# A nanobody against the ribonuclease VapC

A histidine on a loop of the target offers a binder two things at once: a ring to pack against and nitrogens for hydrogen bonding. It belongs to a mostly helical site on the ribonuclease VapC from Alphaproteobacteria, and the binder is a nanobody (VHH) of 122 residues. Every structure and every effect on binding here is computed, not measured.

Target sequence: MIVVDTSALVAILQHEPSAPACQKILEHESRVLISAGTFVEAMIVSRRRGFASTMEQFLHASISEIVPVTAERALLVAEANAMWGKSIHPAGLNFGDCFAYATAKEFGCPLLYIGNDFSRTDVVSAIARV

Starting binder: QVQLVESGGGLVQPGGSLRLSCAASGFTFGFASMGWYRQAPGKQRELVARFYVKNIKVYADSVKGRFTISGDNAKNTVYLQMNSLKPEDTAVYYCNALDADVDPDEPGPDYWGQGTQVTVSS

Structure prediction before any mutation:
Amino acid sequence: MIVVDTSALVAILQHEPSAPACQKILEHESRVLISAGTFVEAMIVSRRRGFASTMEQFLHASISEIVPVTAERALLVAEANAMWGKSIHPAGLNFGDCFAYATAKEFGCPLLYIGNDFSRTDVVSAIARV
Amino acid sequence: QVQLVESGGGLVQPGGSLRLSCAASGFTFGFASMGWYRQAPGKQRELVARFYVKNIKVYADSVKGRFTISGDNAKNTVYLQMNSLKPEDTAVYYCNALDADVDPDEPGPDYWGQGTQVTVSS
């Protein structure tokens, strides 16, 4: 079981160098979760960059469960910002990052992400380094 | 050395069909995904269809319902069945494959074929 961040979805659909690693992780996971907040971010980013249709198709085909943002989860997302947020901690999580982080922590599972945004937090990366 | 060779292009009348094939050779590792792109004169190269792990497939809006991508990465071959062809489908069609190299510090490259011409005209 993993949670997916927008960075991994963009990497896959835009063929960034890390896309093969992301796709290998998805291949091995039967249960793939995304926060509804992350889903919104992925659609906004892909629409702005002109690939919203392929992002939507990929999300429908790859995601097992969209995790709704409840009042309780909204507080967990706000707490993620208070711990790791931009101008608070060197990790510098932005608004969208906090949904992915909080969801991975709630479900006690790795986060599939690319880049350094989460590397200075305590979240477990789905891409294992050997 | 990795090579992607497209075949199956040609001249067809509107409403007709073509089947494109892309055969990969010379690779050391498998592919993470394979797909088809096209470039019409004076336009940017655009995605047509691509398939990923777990048989996940995506299509450009302009081809959904008319084109079908098939094959798998383990066979190193991808197909594009093109039905109900329109003059706006006229383009050079390119195969692309993304290397399955999973080293996050040194990910493998993607590869492009030389292209096959598809012309839809009366």
């Amino acid at each position: 079981m993993i949670v997916v961040d927008t960075s991994a979805l963009v990497a896959i659909l835009q063929h960034e160098p890390s896309a093969p690693a992301c796709q290998k992780i998805l291949e091995h996971e039967s249960r793939v979760l995304i926060s509804a907040g992350t889903f919104v971010e992925a659609m906004i980013v892909s629409r702005r960059r002109g690939f919203a249709s392929t992002m939507e198709q990929f999300l429908h085909a790859s995601i097992s469960e969209i995790v709704p943002v409840t009042a309780e989860r909204a507080l967990l997302v706000a707490e993620a910002n208070a711990m790791w947020g931009k101008s608070i901690h060197p990790a510098g999580l932005n608004f969208g990052d906090c949904f992915a982080y909080a969801t991975a922590k709630e479900f006690g599972c790795p986060l599939l992400y690319i880049g350094n945004d989460f590397s200075r937090t305590d979240v477990v990366s789905a891409i294992a380094r050997v | 050395q990795v090579q992607l060779v497209e075949s199956g292009g040609g001249l067809v009348q509107p409403g007709g069909s073509l089947r494109l094939s892309c055969a990969a050779s010379g690779f050391t590792f498998g592919f993470a995904s394979m797909g088809w792109y096209r470039q019409a004169p004076g336009k940017q190269r655009e995605l047509v269809a691509r398939f990923y792990v777990k048989n996940i497939k995506v299509y450009a809006d302009s081809v959904k319902g008319r084109f079908t991508i098939s094959g798998d990465n383990a066979k190193n071959t991808v197909y594009l069945q093109m039905n109900s062809l329109k003059p706006e489908d006229t383009a050079v069609y390119y195969c692309n494959a993304l290397d399955a190299d999973v080293d996050p510090d040194e990910p493998g490259p993607d590869y492009w074929g030389q292209g096959t011409q598809v012309t839809v005209s009366s």

Numbering runs sequentially along each chain and follows no antibody scheme. At the start, the binder's Y37 and R50 hydrogen-bond to that histidine, target H15. The CDR2 loop lies across the target's helices, while CDR3 reaches target P17, P20 and I127. Each mutant is built on and compared with the incumbent, the best design so far, which is initially the starting binder.

## K54Y and D105K

Binder K54, in CDR2, hydrogen-bonds to the backbone of target L26 and E29 and packs against E27. Binder D105, in CDR3, only grazes target R129. With K54Y and D105K, the binder is predicted to bind much less strongly, and it has no reliable pose. Tyrosine may be unable to replace lysine's flexible, positive reach, but the two mutations cannot be judged separately.

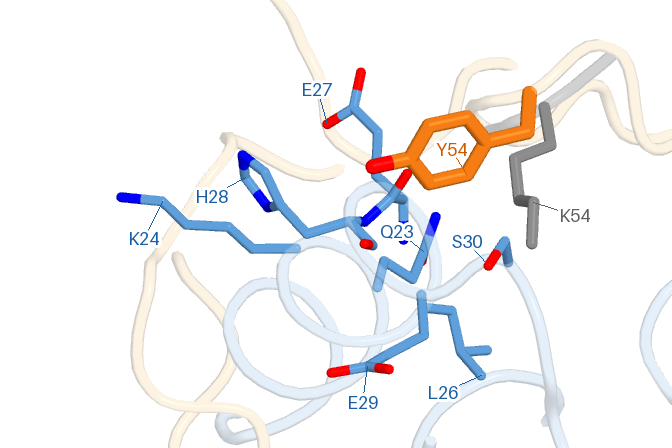
K54Y, laid onto the earlier pose near target L26, E27 and E29, with the old side chain gray, the new one orange and target residues blue. Only one of the repeated predictions is pictured each time, with dashes for its possible hydrogen bonds; only those that persist from model to model count as bonds in the text.

## L98A

Binder L98, in CDR3, rests against target P20. L98A renders the binder far less potent in the prediction, with no convincing placement on the target. Alanine is probably too short to cover the proline's nonpolar ring.

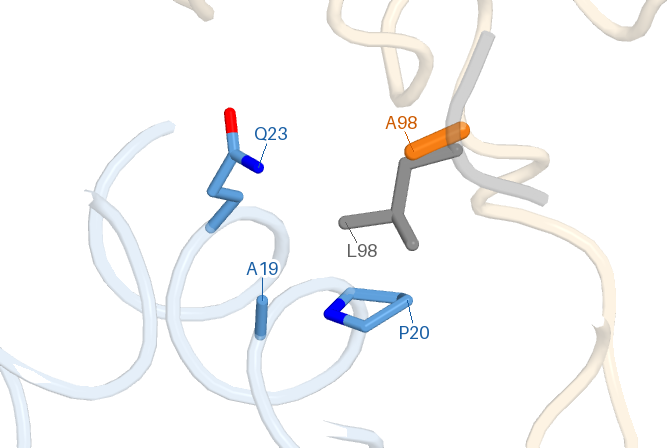
L98A beside target A19, P20 and Q23.

## I56S

Binder I56, in CDR2, packs against target F58, A61 and S62. Predicted binding strength for I56S is far lower than for the incumbent, and no dependable pose emerges. A small polar serine likely leaves this largely hydrophobic patch uncovered.

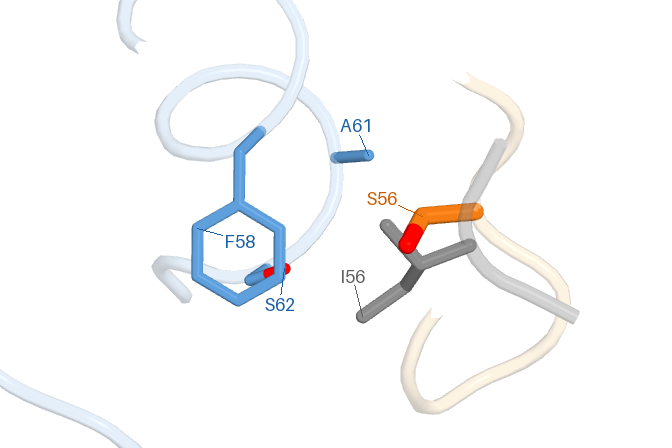
I56S beside target F58, A61 and S62.

## S33Y

Binder S33, in CDR1, just brushes target Q23. With S33Y, modelled binding is much looser and the pose is uncertain. So faint an original contact does not explain the loss, though the position may suit serine for structural reasons.

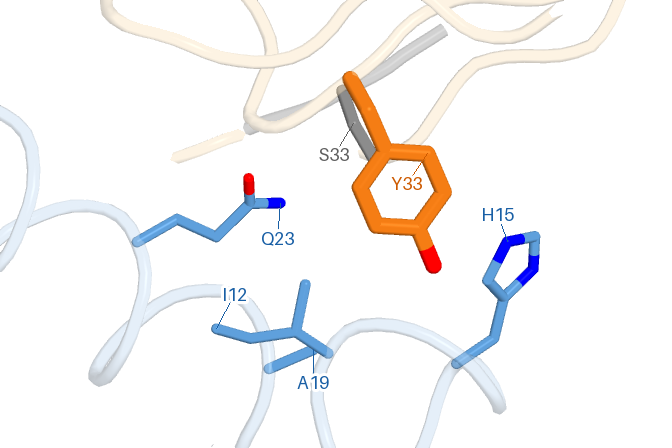
S33Y near target I12, H15, A19 and Q23.

## S33A

S33A removes only the hydroxyl from the same binder serine beside target Q23. This mutant is predicted to be a far weaker binder than the incumbent, again without a reliable pose. Bulk cannot account for both results at this position, so the hydroxyl may help organize the nanobody's own binding face.

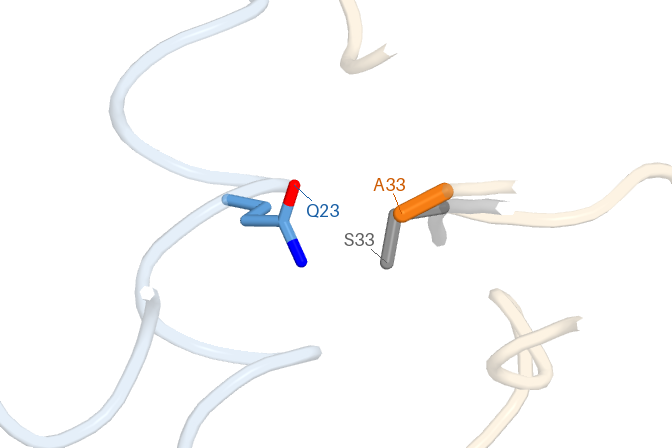
S33A beside target Q23.

## Y52G and Y59R

In CDR2, binder Y52 packs against target I12, L13, Q23 and F58, while the backbone of binder Y59 hydrogen-bonds to target Q57. Y52G and Y59R together give a much looser predicted binder that cannot be placed with confidence. Stripping a ring from a hydrophobic cluster is a plausible cause, although Y59R may contribute.

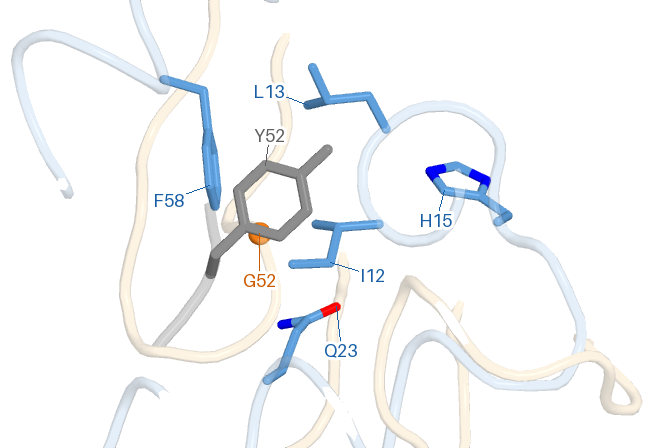
Y52G, laid onto the earlier pose among target I12, L13, H15, Q23 and F58.

## V58Y and Y59D

Binder V58, in CDR2, lies against target T54 and Q57, next to binder Y59 and its backbone bond to that glutamine. If V58Y and Y59D are introduced, the binder is expected to bind far less strongly. No trustworthy pose results. Aspartate keeps the backbone atoms, but either new side chain could shift the strand that presents them.

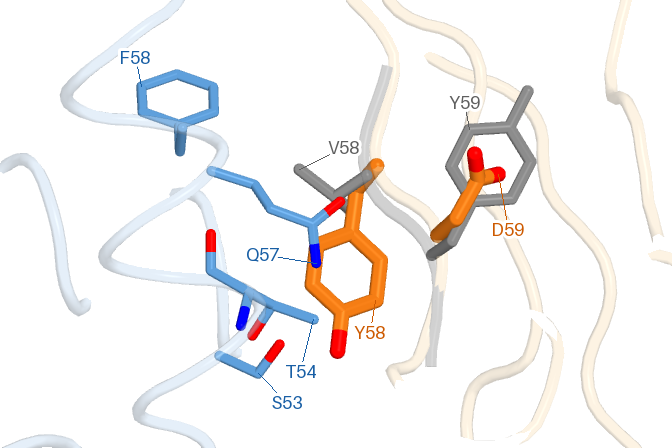
V58Y and Y59D, laid onto the earlier pose near target S53, T54, Q57 and F58.

## F29S and D110L

Neither binder F29, in CDR1, nor binder D110, in CDR3, touches the target steadily. F29S and D110L render the binder more potent in the prediction, and this mutant becomes the incumbent.

Binder S29 makes no steady contact either, but L110 now packs against target H15. Meanwhile, the hydrogen bonds from binder Y37 to target H15 and from binder K54 to target L26 disappear. Nonpolar cover for the histidine ring may outweigh those losses, though neither mutation is tested alone.

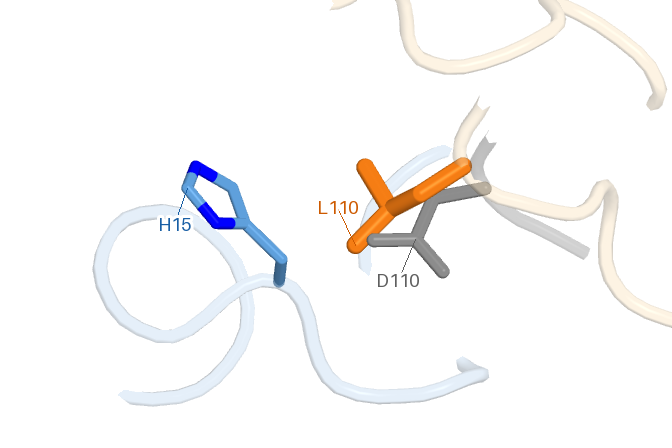
D110L beside target H15.

## K54H and V58P

In the incumbent, binder K54 contacts target E27 and the backbone of E29, and binder V58 packs against target T54, Q57 and F58. Computed binding strength for K54H with V58P is far below the incumbent's, with no settled pose. Histidine is shorter than lysine and usually neutral, while proline constrains the backbone and removes its amide hydrogen. Either could be responsible.

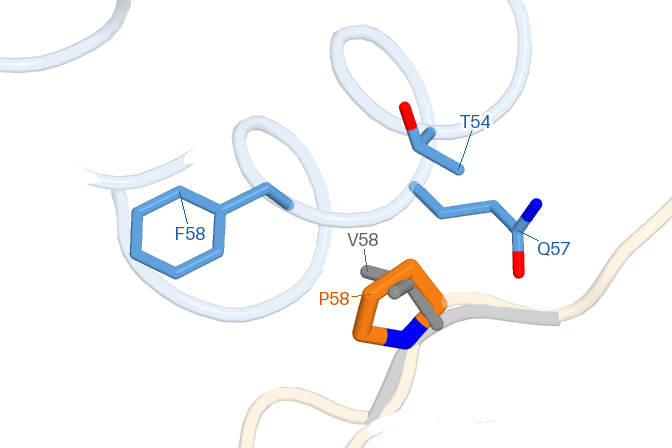
V58P, laid onto the earlier pose near target T54, Q57 and F58.

## V102A

Binder V102, in CDR3, packs against target P20. With V102A, predicted binding is tighter, so the mutation is carried forward.

The alanine only skims target P17 and P20, but its neighbors gain: binder D101 forms a salt bridge with target K24, and binder P104 packs against target P17. Binder K54 also recovers its bond to the backbone of target L26. The smaller side chain may let CDR3 settle into a better position.

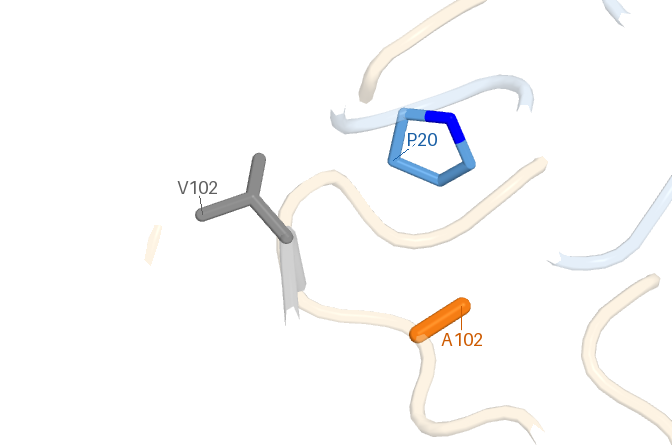
V102A beside target P20, with the old binder laid onto the new pose.

## I56L and A102L

Binder I56 covers target F58, A61 and S62, while binder A102 lightly touches target P17 and P20. The I56L, A102L mutant is modelled as a much weaker binder than the incumbent, and its placement is unreliable. Leucine branches differently from isoleucine and might fit poorly at 56, or it might crowd CDR3 at 102. The pair leaves both possibilities open.

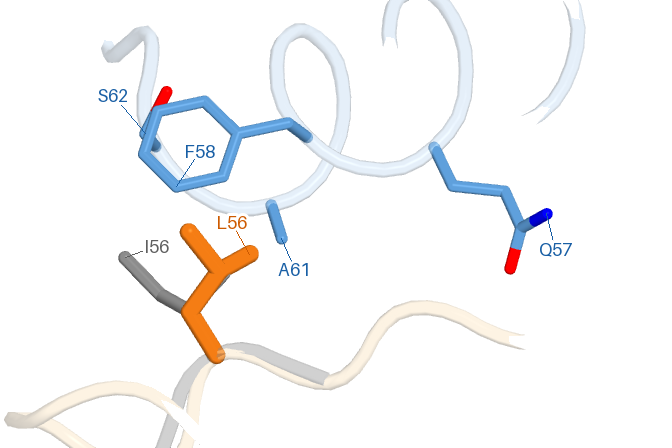
I56L, laid onto the earlier pose near target Q57, F58, A61 and S62.

## G108N

Binder G108, in CDR3, has no lasting contact with the target. G108N yields a tighter predicted binder and becomes the incumbent. The asparagine makes no steady contact either, and binder P104 loses its packing against target P17. The contacts do not explain the gain; replacing flexible glycine might steady the loop.

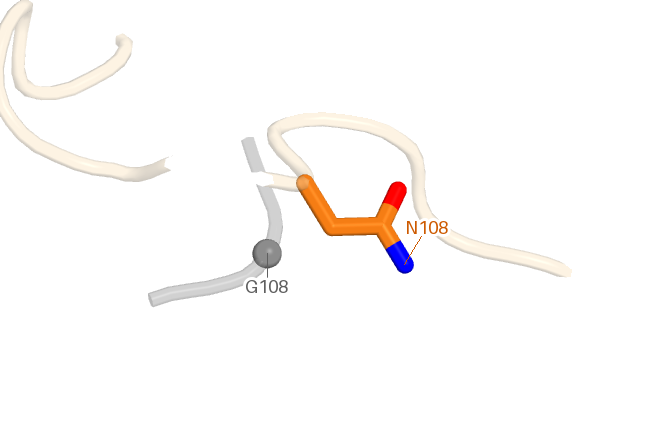
G108N, with no target residue close enough to be drawn.

## Y52F

Binder Y52 now packs against target I12 and F58. With Y52F, the binder is expected to bind about as strongly, so the incumbent stays. Phenylalanine keeps both contacts and adds target L13, while binder Y37 replaces R50 in hydrogen-bonding to target H15. The ring seems to do the work here, with little need for the hydroxyl.

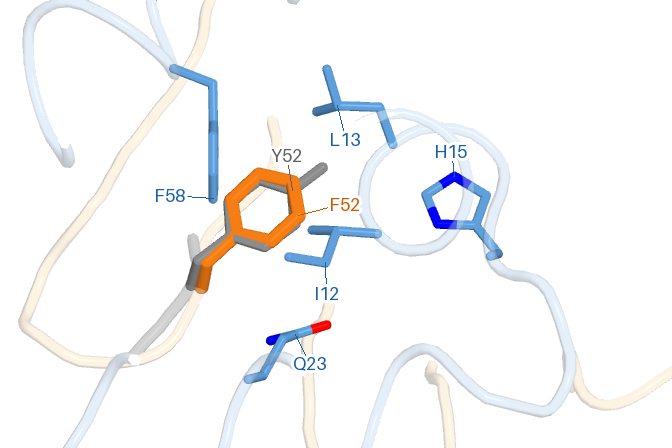
Y52F among target I12, L13, H15, Q23 and F58.

## V58Y

V58Y, this time alone, replaces the binder valine lying against target T54, Q57 and F58. It renders the binder less potent in the prediction.

The tyrosine packs against target F51 and T54 instead. Binder Y52 gains contacts with target L13 and H15 but leaves I12 and F58, and binder V53 loses target Q23. The large ring apparently displaces CDR2, and the new contacts do not compensate.

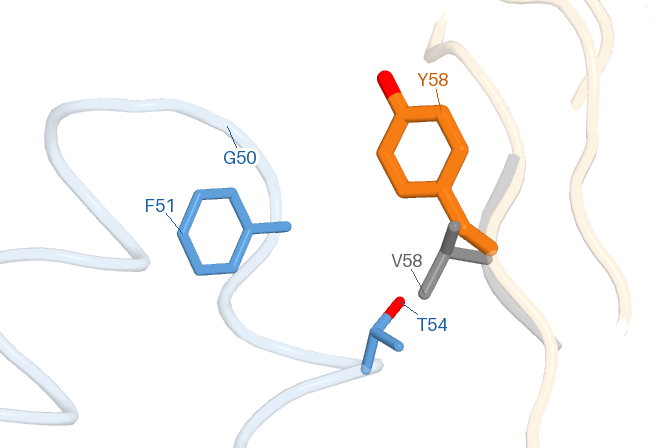
V58Y near target G50, F51 and T54, with the old binder laid onto the new pose.

## V58S

V58S puts a small polar residue in place of that same binder valine against target T54, Q57 and F58. Its predicted binding strength is far lower than the incumbent's.

Serine only grazes target T54 and Q57, and binder K64 loses its contact with Q57. Binder Y37 takes over from R50 in bonding to target H15, and binder Y52 adds target L13. Like tyrosine, serine loses target F58, suggesting that this spot needs valine's compact nonpolar shape.

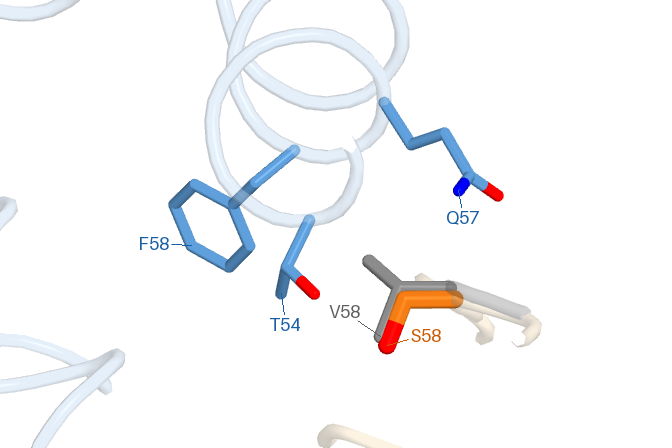
V58S beside target T54, Q57 and F58.

## R50S

Binder R50, in CDR2, both hydrogen-bonds to and packs against target H15. With R50S, modelled binding is about level with the incumbent, which is retained. Serine makes no steady target contact, while binder Y52 picks up target L13. The arginine's bond seems dispensable, perhaps because binder L110 still covers the histidine.

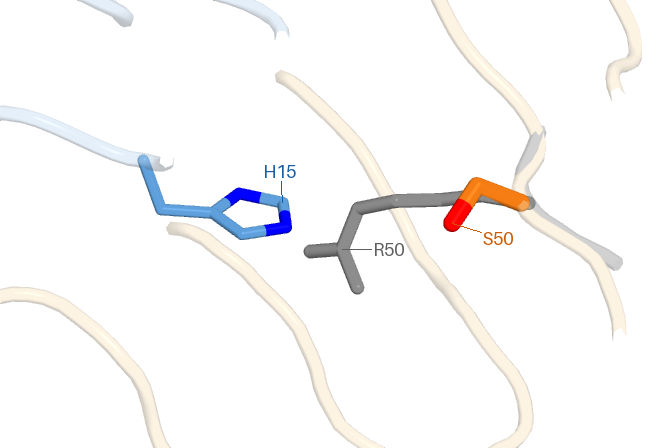
R50S near target H15.

## The best design

The best design carries F29S, V102A, G108N and D110L. It is predicted to bind far better than the starting nanobody, although its modelled interface is only moderately confident.

Final binder: QVQLVESGGGLVQPGGSLRLSCAASGFTSGFASMGWYRQAPGKQRELVARFYVKNIKVYADSVKGRFTISGDNAKNTVYLQMNSLKPEDTAVYYCNALDADADPDEPNPLYWGQGTQVTVSS

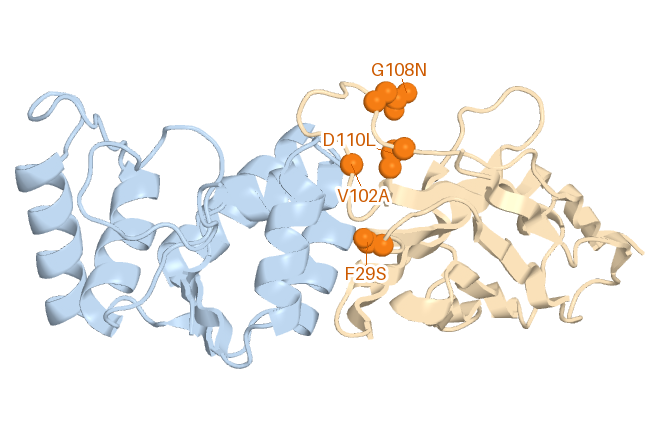
The whole final complex, with the target pale blue, the binder pale orange and side chains that differ from the start shown as orange spheres.

## What this target wants

The predictions favor well-fitted nonpolar side chains from CDR2 around target F58: an aromatic ring at binder position 52, isoleucine at 56 and valine at 58. They also favor leucine at binder 98 against target P20, and serine at binder 33 for reasons the contacts leave unclear. Lysine at binder 54 and tyrosine at 59 are prudent to keep, though both change only in double mutants.

In CDR3, the predictions prefer alanine to valine at 102, which accompanies a salt bridge from binder D101 to target K24, and asparagine to glycine at 108. Leucine at binder 110 against target H15 looks useful, with the credit shared with F29S, whereas the hydrogen bond from binder R50 to that histidine appears optional.

The changes to avoid, by these predictions, are shrinking the binder's nonpolar contacts at 56, 58 or 98, putting a bulky ring at 58, and replacing the serine at 33.